# Side-chain fit at a nanobody interface with a BolA family regulator

A surface made of glycine, alanine and a few larger nonpolar residues offers a binder little to grip. Where charged and amide groups border it, the binder must cover the nonpolar part closely while accommodating the polar rim. This is the problem posed by a largely helical site on a BolA family transcriptional regulator from Alphaproteobacteria.

Target sequence: MTRAERLHDILTGGFQPAFLEIIDESALHAGHAGAGSGGETHYRVTLVTPVFGGLSRVERHRRVNAALAGEFAQGLHALALSLKAPGE

Starting nanobody (VHH): QVQLVETGGGSVQAGDSLTLSCAASERISSFLRLGWYRQVPGKEREPVAALLVVADYTNYADSVEGRFTISRDNAKNTMYLRMSSLKPEDTAVYYCAARKIGSGRGSADYWGQGTQVTVSS

Computed backbone of the complex, before any changes:
Amino acid sequence: MTRAERLHDILTGGFQPAFLEIIDESALHAGHAGAGSGGETHYRVTLVTPVFGGLSRVERHRRVNAALAGEFAQGLHALALSLKAPGE
Amino acid sequence: QVQLVETGGGSVQAGDSLTLSCAASERISSFLRLGWYRQVPGKEREPVAALLVVADYTNYADSVEGRFTISRDNAKNTMYLRMSSLKPEDTAVYYCAARKIGSGRGSADYWGQGTQVTVSS
């Protein structure tokens, strides 16, 4: 599986999204981070889910980063996160 | 290999309560999702309750909302389904299930062998 496919599977399984978009931005960093990395390092994630209702921004980030800890250990370098409850 | 073992099934009367347990061979805090499913003979297995572990969020099938509660005890590596106000329609084999991040894949599913719950009127 690609990292994008693994991210989609993990976030779908862990957060029941109403909306999920995952954009591979690794090419935007290829001139510097791509030497020796092979890509799949930088992602933008938009996640809308009712499970974030009543949670602070810090708490939402903490839970998403915890779910993706294995990906960071395996070469994920950076995430740009937009984490919202429906209607925000 | 994750192993899940259900206990606590049995025969009860309508209106009674019953608690099912699901013991896991690994730390249940490490799973992505925990859940209970049930199956009536001749029908497909249907979801009953889910616990999204990292999100710390629960949801329930409409038919059990307000009567059933999913919970966990991390120290005992055990998940529970507390069933109250039981109805004959709740008669089924109940399965616990868990989803974990698998090697080379995003996630993998594991199932218990099931426990029978019979509710008499």

Residues are numbered sequentially along each chain, not by an antibody scheme. All structures and binding effects described here are computed, and none is measured.

At the start, the binder's CDR1 lays Leu32 against target Ile10, Gly13 and Gly14. In CDR2, Leu52, Val54, Ala55 and Tyr57 cover a patch around target Phe15, while Asn59 hydrogen-bonds to target Gln16. In CDR3, Ile101 rests on target Ile10 and Ser107 hydrogen-bonds to target Asp9. Each mutant is made from the working design, the best so far, and compared with it.

## 1. R33Y+V54S

Placed in the starting design, R33Y+V54S shifts predicted binding unfavorably. Binder Arg33 only grazes target Gly13, whereas Val54 lies against target Arg63 and Ala67. Serine may give up useful nonpolar surface, but the mutant cannot be placed reliably and the two edits cannot be separated.

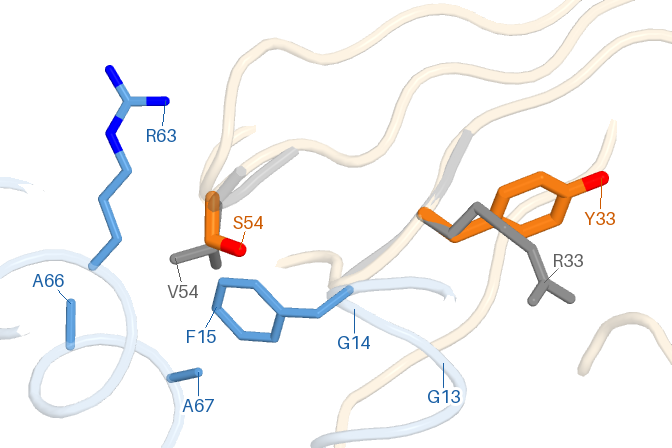
R33Y+V54S is overlaid on the earlier pose near target Gly13, Arg63 and Ala67, with old side chains gray, new ones orange and target residues blue. Each close-up shows one of several predicted models, with close polar atoms joined by dashes; the text counts only contacts that most of the models share.

## 2. V54M

Against the working design, V54M is predicted to win on binding. Valine contacts target Arg63 and Ala67; methionine keeps Ala67 and trades Arg63 for Phe15. Its longer, flexible chain probably reaches nonpolar surface that valine cannot. The edit is carried forward.

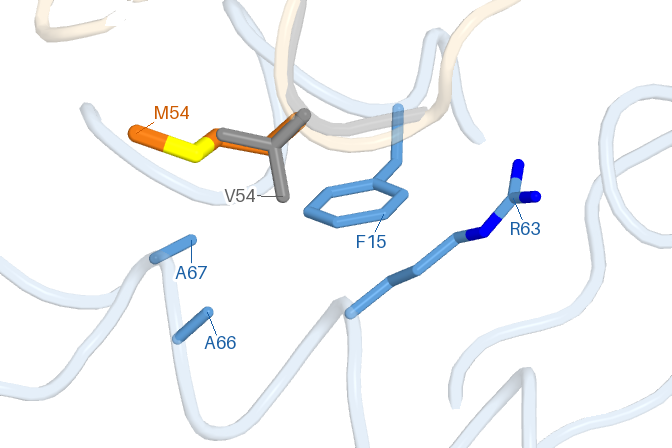
V54M is shown with target Phe15, Arg63, Ala66 and Ala67.

## 3. L52M

For the L52M mutant, the computed verdict is an impaired binder. Leucine spans target Gly14, Phe15 and Gln16, but methionine retains only Gly14. A new hydrogen bond from binder Arg33 to the backbone of target Gly13 apparently does not repay the lost packing.

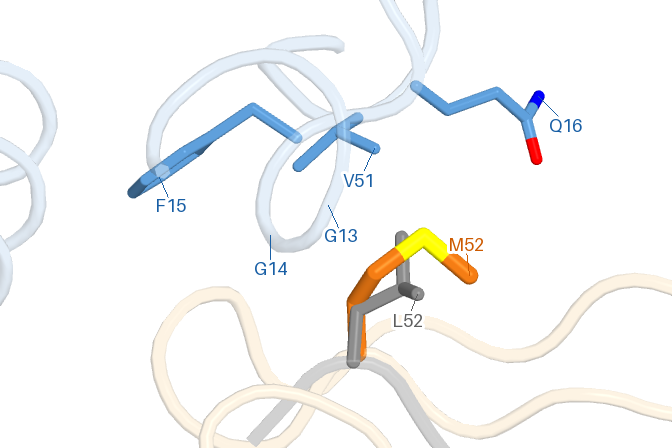
L52M is shown with target Gly14, Phe15 and Gln16.

## 4. L32N

If the binder takes on L32N, its engagement is expected to be severely impaired. Leu32 covers target Ile10, Gly13 and Gly14, and with asparagine no dependable pose emerges. The two side chains are similar in size, which suggests that this surface is poorly suited to a polar amide.

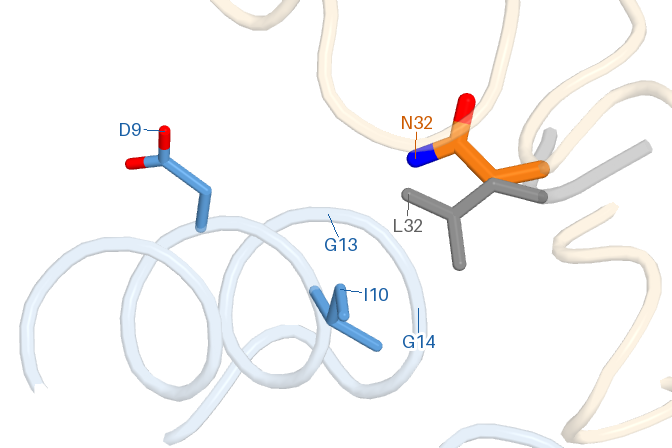
L32N is shown with target Ile10, Gly13 and Gly14.

## 5. Y57G

Introducing Y57G moves modelled binding in an unfavorable direction. Glycine removes the ring that rests on target Val51 and may also loosen CDR2. The mutant's placement is uncertain, so both explanations remain inferences.

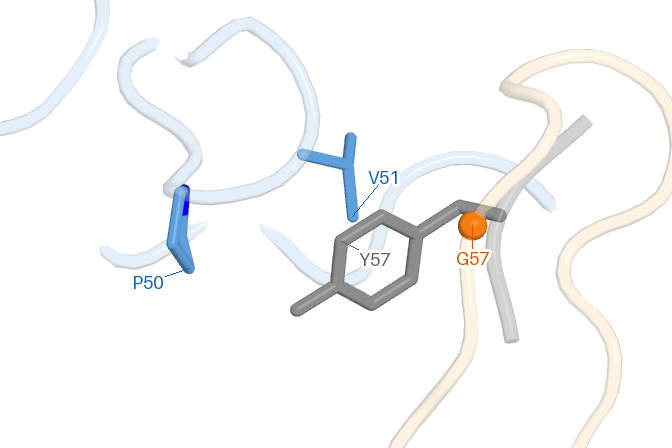
Y57G is shown with target Pro50 and Val51.

## 6. L52Y+D56F+G106R

Compared with the working design, L52Y+D56F+G106R comes out ahead in predicted binding. Tyr52 keeps target Gly14 and Gln16 but exchanges Phe15 for Gly13. Phe56 settles against target Arg63, which aspartate only brushed; aromatic rings often pair well with arginine. Arg106 lies against target Met1, where glycine made only glancing contact with Met1 and Asp9.

Elsewhere, binder Arg33 hydrogen-bonds to the backbone of target Gly13, and binder Arg105 forms a salt bridge with target Glu71 while approaching the like charge of Arg6. All three edits are kept, though none can be credited alone.

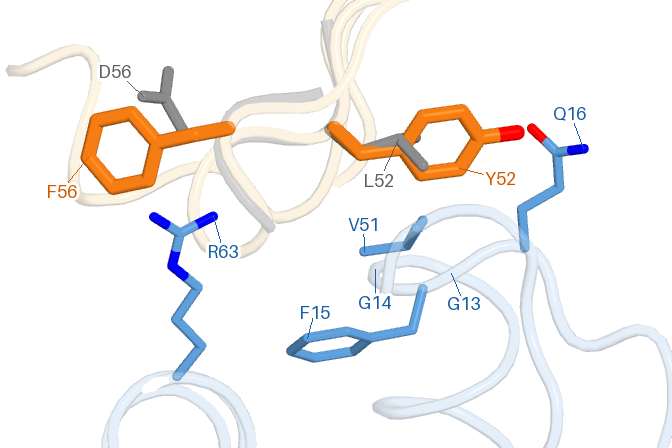
L52Y and D56F are shown with target Gly13, Gly14, Gln16 and Arg63.

## 7. F56Y+R105T

The F56Y+R105T mutant is computed to be an improved binder. Tyr56 preserves the ring contact with target Arg63. Thr105 merely skims target Met1, Arg6 and Asp9, giving up arginine's salt bridge to Glu71 and its packing against Arg6 and Gln74. It also removes a positive charge from beside target Arg3 and Arg6, which may outweigh those losses.

Meanwhile, binder Leu32 gains contact with target Gly14, Tyr52 hydrogen-bonds to target Gln16, and Ala55 leaves target Val51. The two edits enter the working design with their separate contributions unknown.

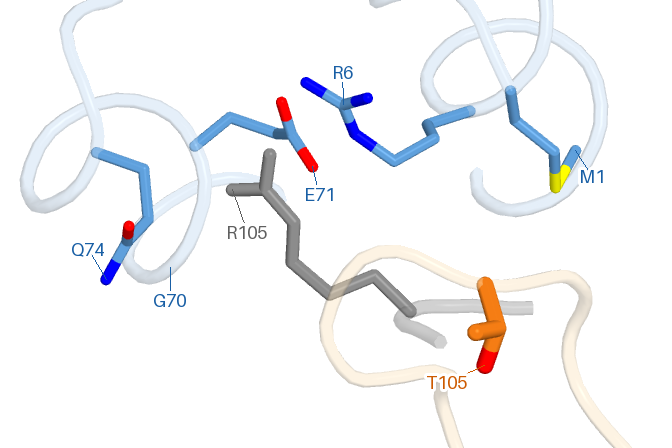
R105T is shown with target Met1, Arg6, Glu71 and Gln74.

## 8. A55Y

With A55Y, predicted engagement is greatly impaired. Binder Ala55 sits against target Phe15 while its backbone hydrogen-bonds to target Arg63. So close an approach probably leaves no room for a ring, and the mutant finds no reliable binding mode.

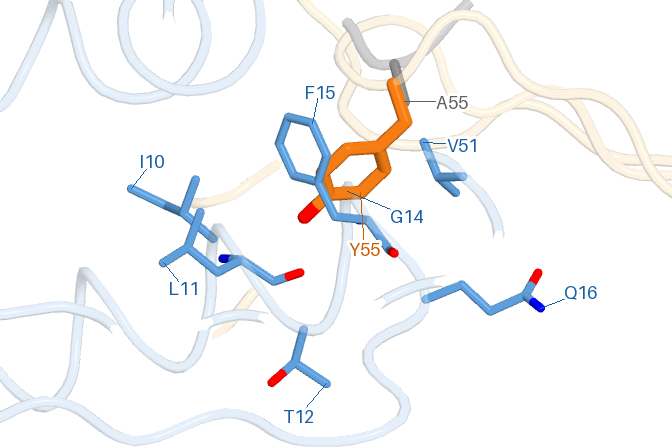
A55Y is overlaid on the earlier pose near target Gly14, Phe15 and Val51.

## 9. Y52D+A55T+Y56E

In the working design, Y52D+A55T+Y56E shifts computed binding sharply for the worse. Acids replace the rings that meet target Gly14, Gln16 and Arg63, and a branched residue replaces the alanine beside target Phe15. Lost packing, buried charge and crowding are all plausible causes, but the pose is too uncertain to distinguish them.

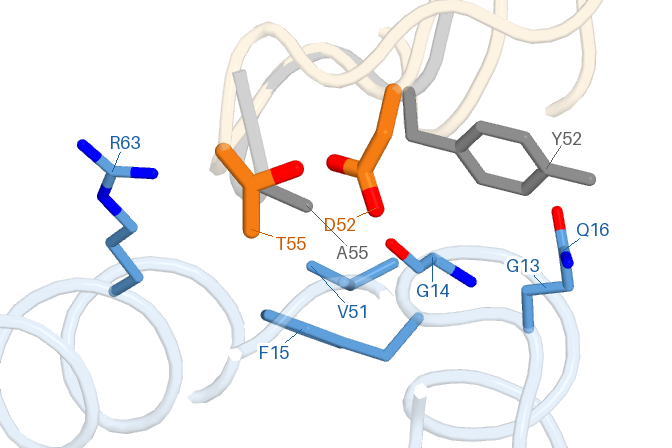
Y52D and A55T are overlaid on the earlier pose near target Gly14, Phe15, Gln16 and Arg63.

## 10. A55V

Against the working design, A55V is predicted to lose heavily, and no credible pose results. Even this modest nonpolar enlargement is costly. As with tyrosine, the likely reason is crowding at target Phe15, which could also pull the binder's backbone away from target Arg63.

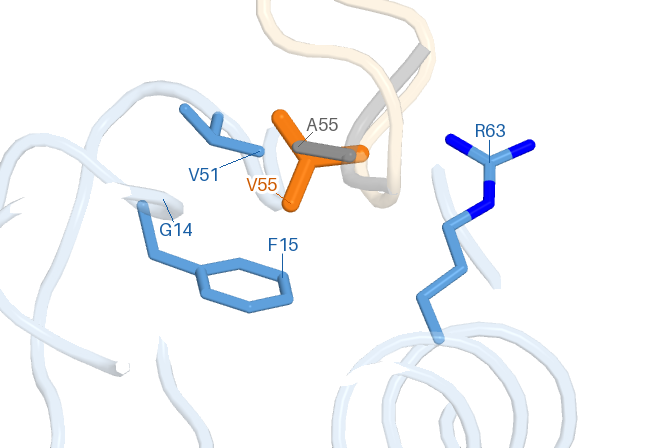
A55V is overlaid on the earlier pose near target Phe15, Val51 and Arg63.

## 11. Y52I

For Y52I, the modelled verdict is a much poorer binder. Tyrosine covers target Gly14 and Gln16 and hydrogen-bonds to the latter, whereas the isoleucine mutant cannot be positioned with confidence. Isoleucine branches next to the backbone, which may fit badly against the target or disturb CDR2.

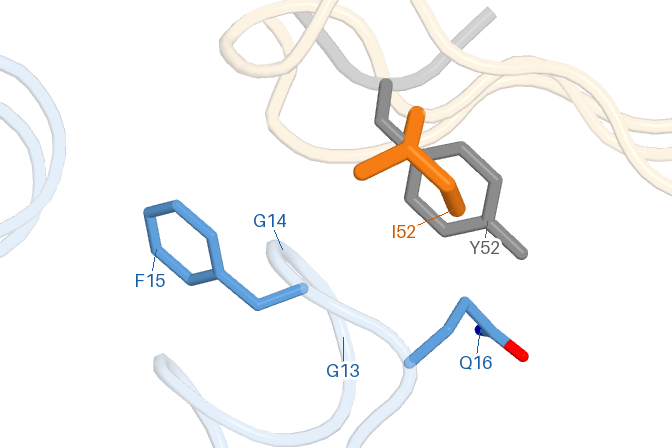
Y52I is shown with target Gly13, Gly14, Phe15 and Gln16.

## 12. Y52L

If the binder takes on Y52L, its engagement is expected to be enhanced. The restored leucine contacts target Gly14 and Phe15. This seems to matter more than the loss of tyrosine's hydrogen bond to target Gln16 and of binder Arg33's bond to target Gly13.

Of the residues tried here, leucine is the only one seen to reach Phe15, and its advantage over its isomer isoleucine points to shape. The earlier gain that included L52Y may therefore have come from the accompanying edits. Y52L is carried forward.

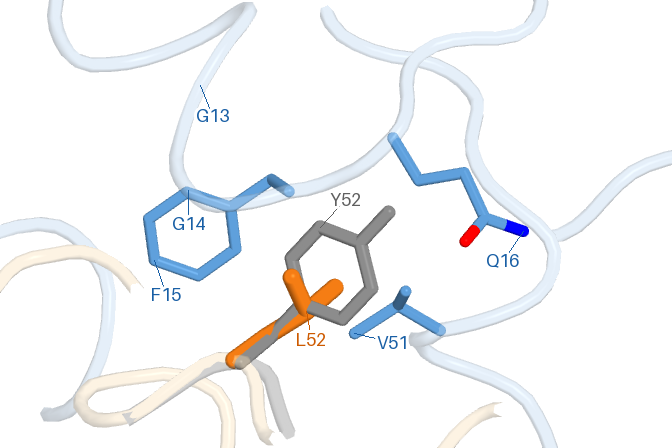
Y52L is shown with target Gly14, Phe15 and Gln16.

## 13. A55Y+Y57K

Adding A55Y+Y57K shifts predicted binding very unfavorably and leaves the pose unresolved. Tyrosine again replaces the alanine beside target Phe15, while a charged chain replaces the ring on target Val51. Because A55Y is already damaging alone, little can be concluded about lysine.

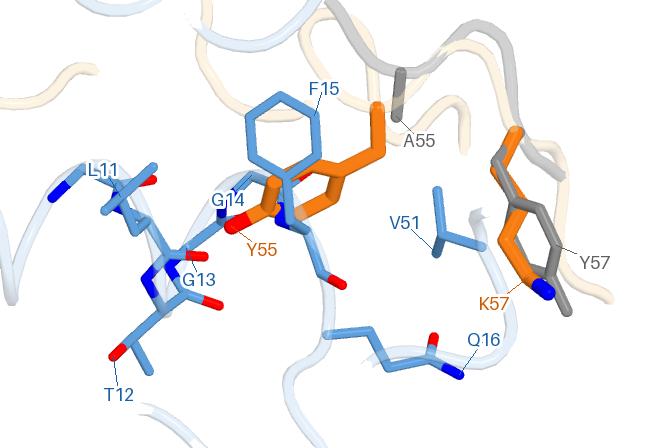
A55Y+Y57K is overlaid on the earlier pose near target Phe15 and Val51.

## 14. G104A

Set against the working design, G104A loses on computed binding. Binder Gly104 only grazes target Arg6, and alanine adds no more than a faint touch on Met1. The contacts do not explain the loss; CDR3 may need a backbone conformation that is easier for glycine.

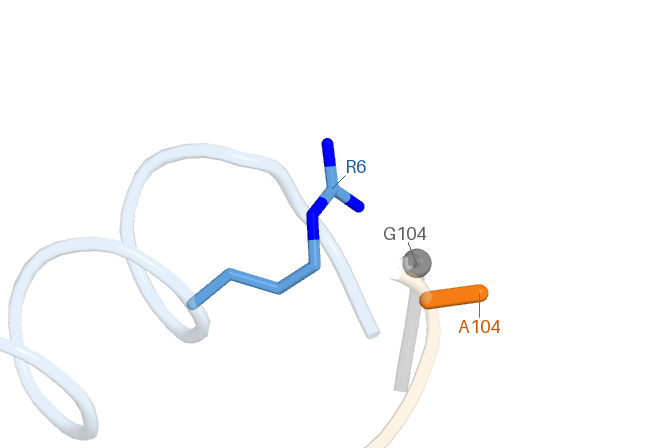
G104A is shown with target Arg6.

## 15. L32F+Y57I+R106T

The predicted verdict on L32F+Y57I+R106T is a severely impaired binder. The edits alter the residues resting on target Ile10, Val51 and Met1, respectively. Phenylalanine may be too bulky beside the target's glycines, but without a trustworthy pose or separate mutants the cause stays open.

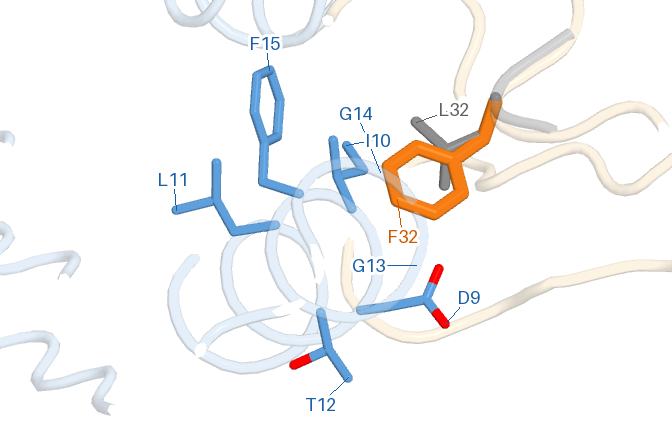
L32F is overlaid on the earlier pose near target Ile10, Gly13 and Gly14.

## 16. Y57L

With Y57L, modelled engagement falls steeply and the binder has no well-defined position. Leucine might seem a natural partner for target Val51, yet it does not substitute for tyrosine. Together with the glycine result, this suggests a need for the ring's broad, flat surface or its hydroxyl.

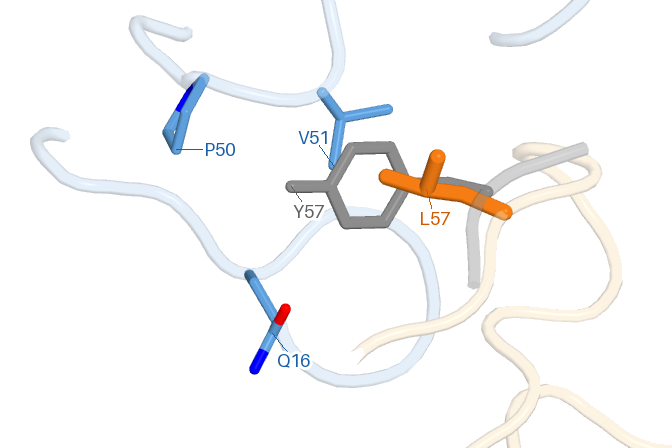
Y57L is shown with target Gln16, Pro50 and Val51.

## 17. M54Q+N59Q

Placed in the working design, M54Q+N59Q leaves predicted binding about where it was. Met54, which now lies on target Ala66 and Ala67, gives way to a glutamine that retains Ala67. Gln59 preserves the hydrogen bond to target Gln16. Reach may matter more than strict nonpolarity at position 54, although the edits could offset each other. The working design is unchanged.

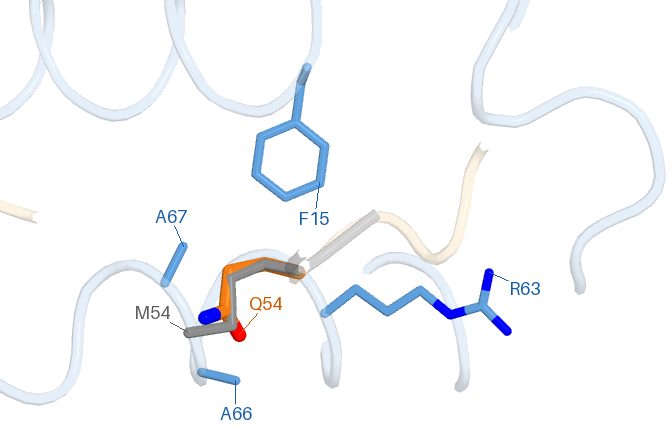
M54Q is shown with target Phe15, Arg63, Ala66 and Ala67.

## 18. L32Y+Y56H+Y57L

Relative to the working design, L32Y+Y56H+Y57L is expected to lose by a wide margin, and no convincing complex forms. Tyrosine adds bulk at target Ile10, and histidine offers target Arg63 a smaller ring. However, Y57L alone, which removes the ring on target Val51, could account for the result.

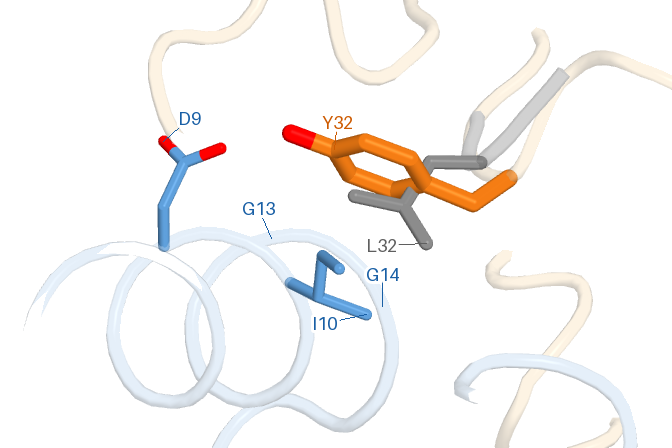
L32Y is overlaid on the earlier pose near target Ile10, Gly13 and Gly14.

## 19. N59F

For the N59F mutant, the computed verdict is a far weaker binder, with no secure placement. Phenylalanine cannot reproduce asparagine's hydrogen bond to target Gln16, and its bulk may add strain. Glutamine's ability to keep that bond suggests that an amide suits this position.

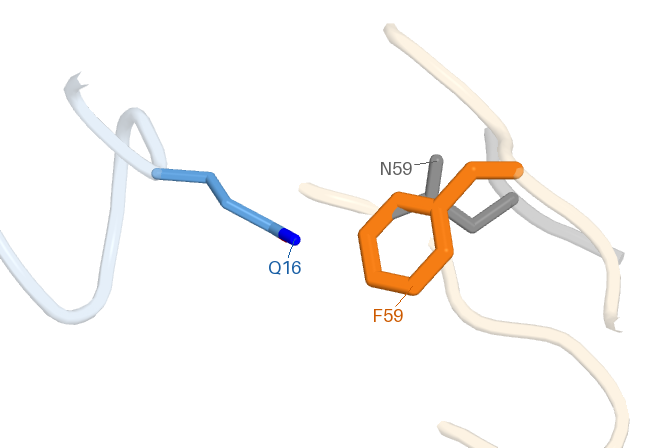
N59F is shown with target Gln16.

## What the target favors

The best design overall is the one reached in mutant 12, which carries V54M+D56Y+R105T+G106R relative to the start. It is predicted to bind far better than the starting nanobody, although its modelled interface is only moderately certain.

Final sequence: QVQLVETGGGSVQAGDSLTLSCAASERISSFLRLGWYRQVPGKEREPVAALLVMAYYTNYADSVEGRFTISRDNAKNTMYLRMSSLKPEDTAVYYCAARKIGSGTRSADYWGQGTQVTVSS

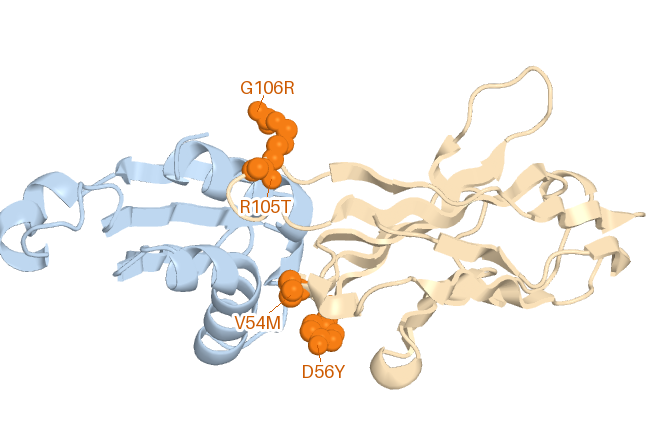
The final complex is shown with the target pale blue, the binder pale orange and side chains that differ from the start as orange spheres.

The predictions favor a closely fitted nonpolar core. On the binder, this means leucine at 32 over target Ile10, Gly13 and Gly14, leucine at 52 against Gly14 and Phe15, and a small alanine at 55 with its backbone bonded to Arg63. They also favor a long side chain such as methionine at 54 beside target Ala66 and Ala67, tyrosine at 57 on Val51, and an amide at 59 for Gln16.

An aromatic ring at 56 against target Arg63, a neutral threonine at 105 and an arginine at 106 on target Met1 are supported only in combination. Binder Ile101, Ser103 and Ser107 meet target Ile10, Gln74 and Asp9, respectively, but their importance is untested.

The predictions argue against enlarging Ala55, making Leu32 polar, putting methionine or isoleucine at 52, removing the ring at 57, placing phenylalanine at 59 or adding a methyl group to Gly104. Across this site, they reward a side chain's shape more consistently than its hydrophobicity.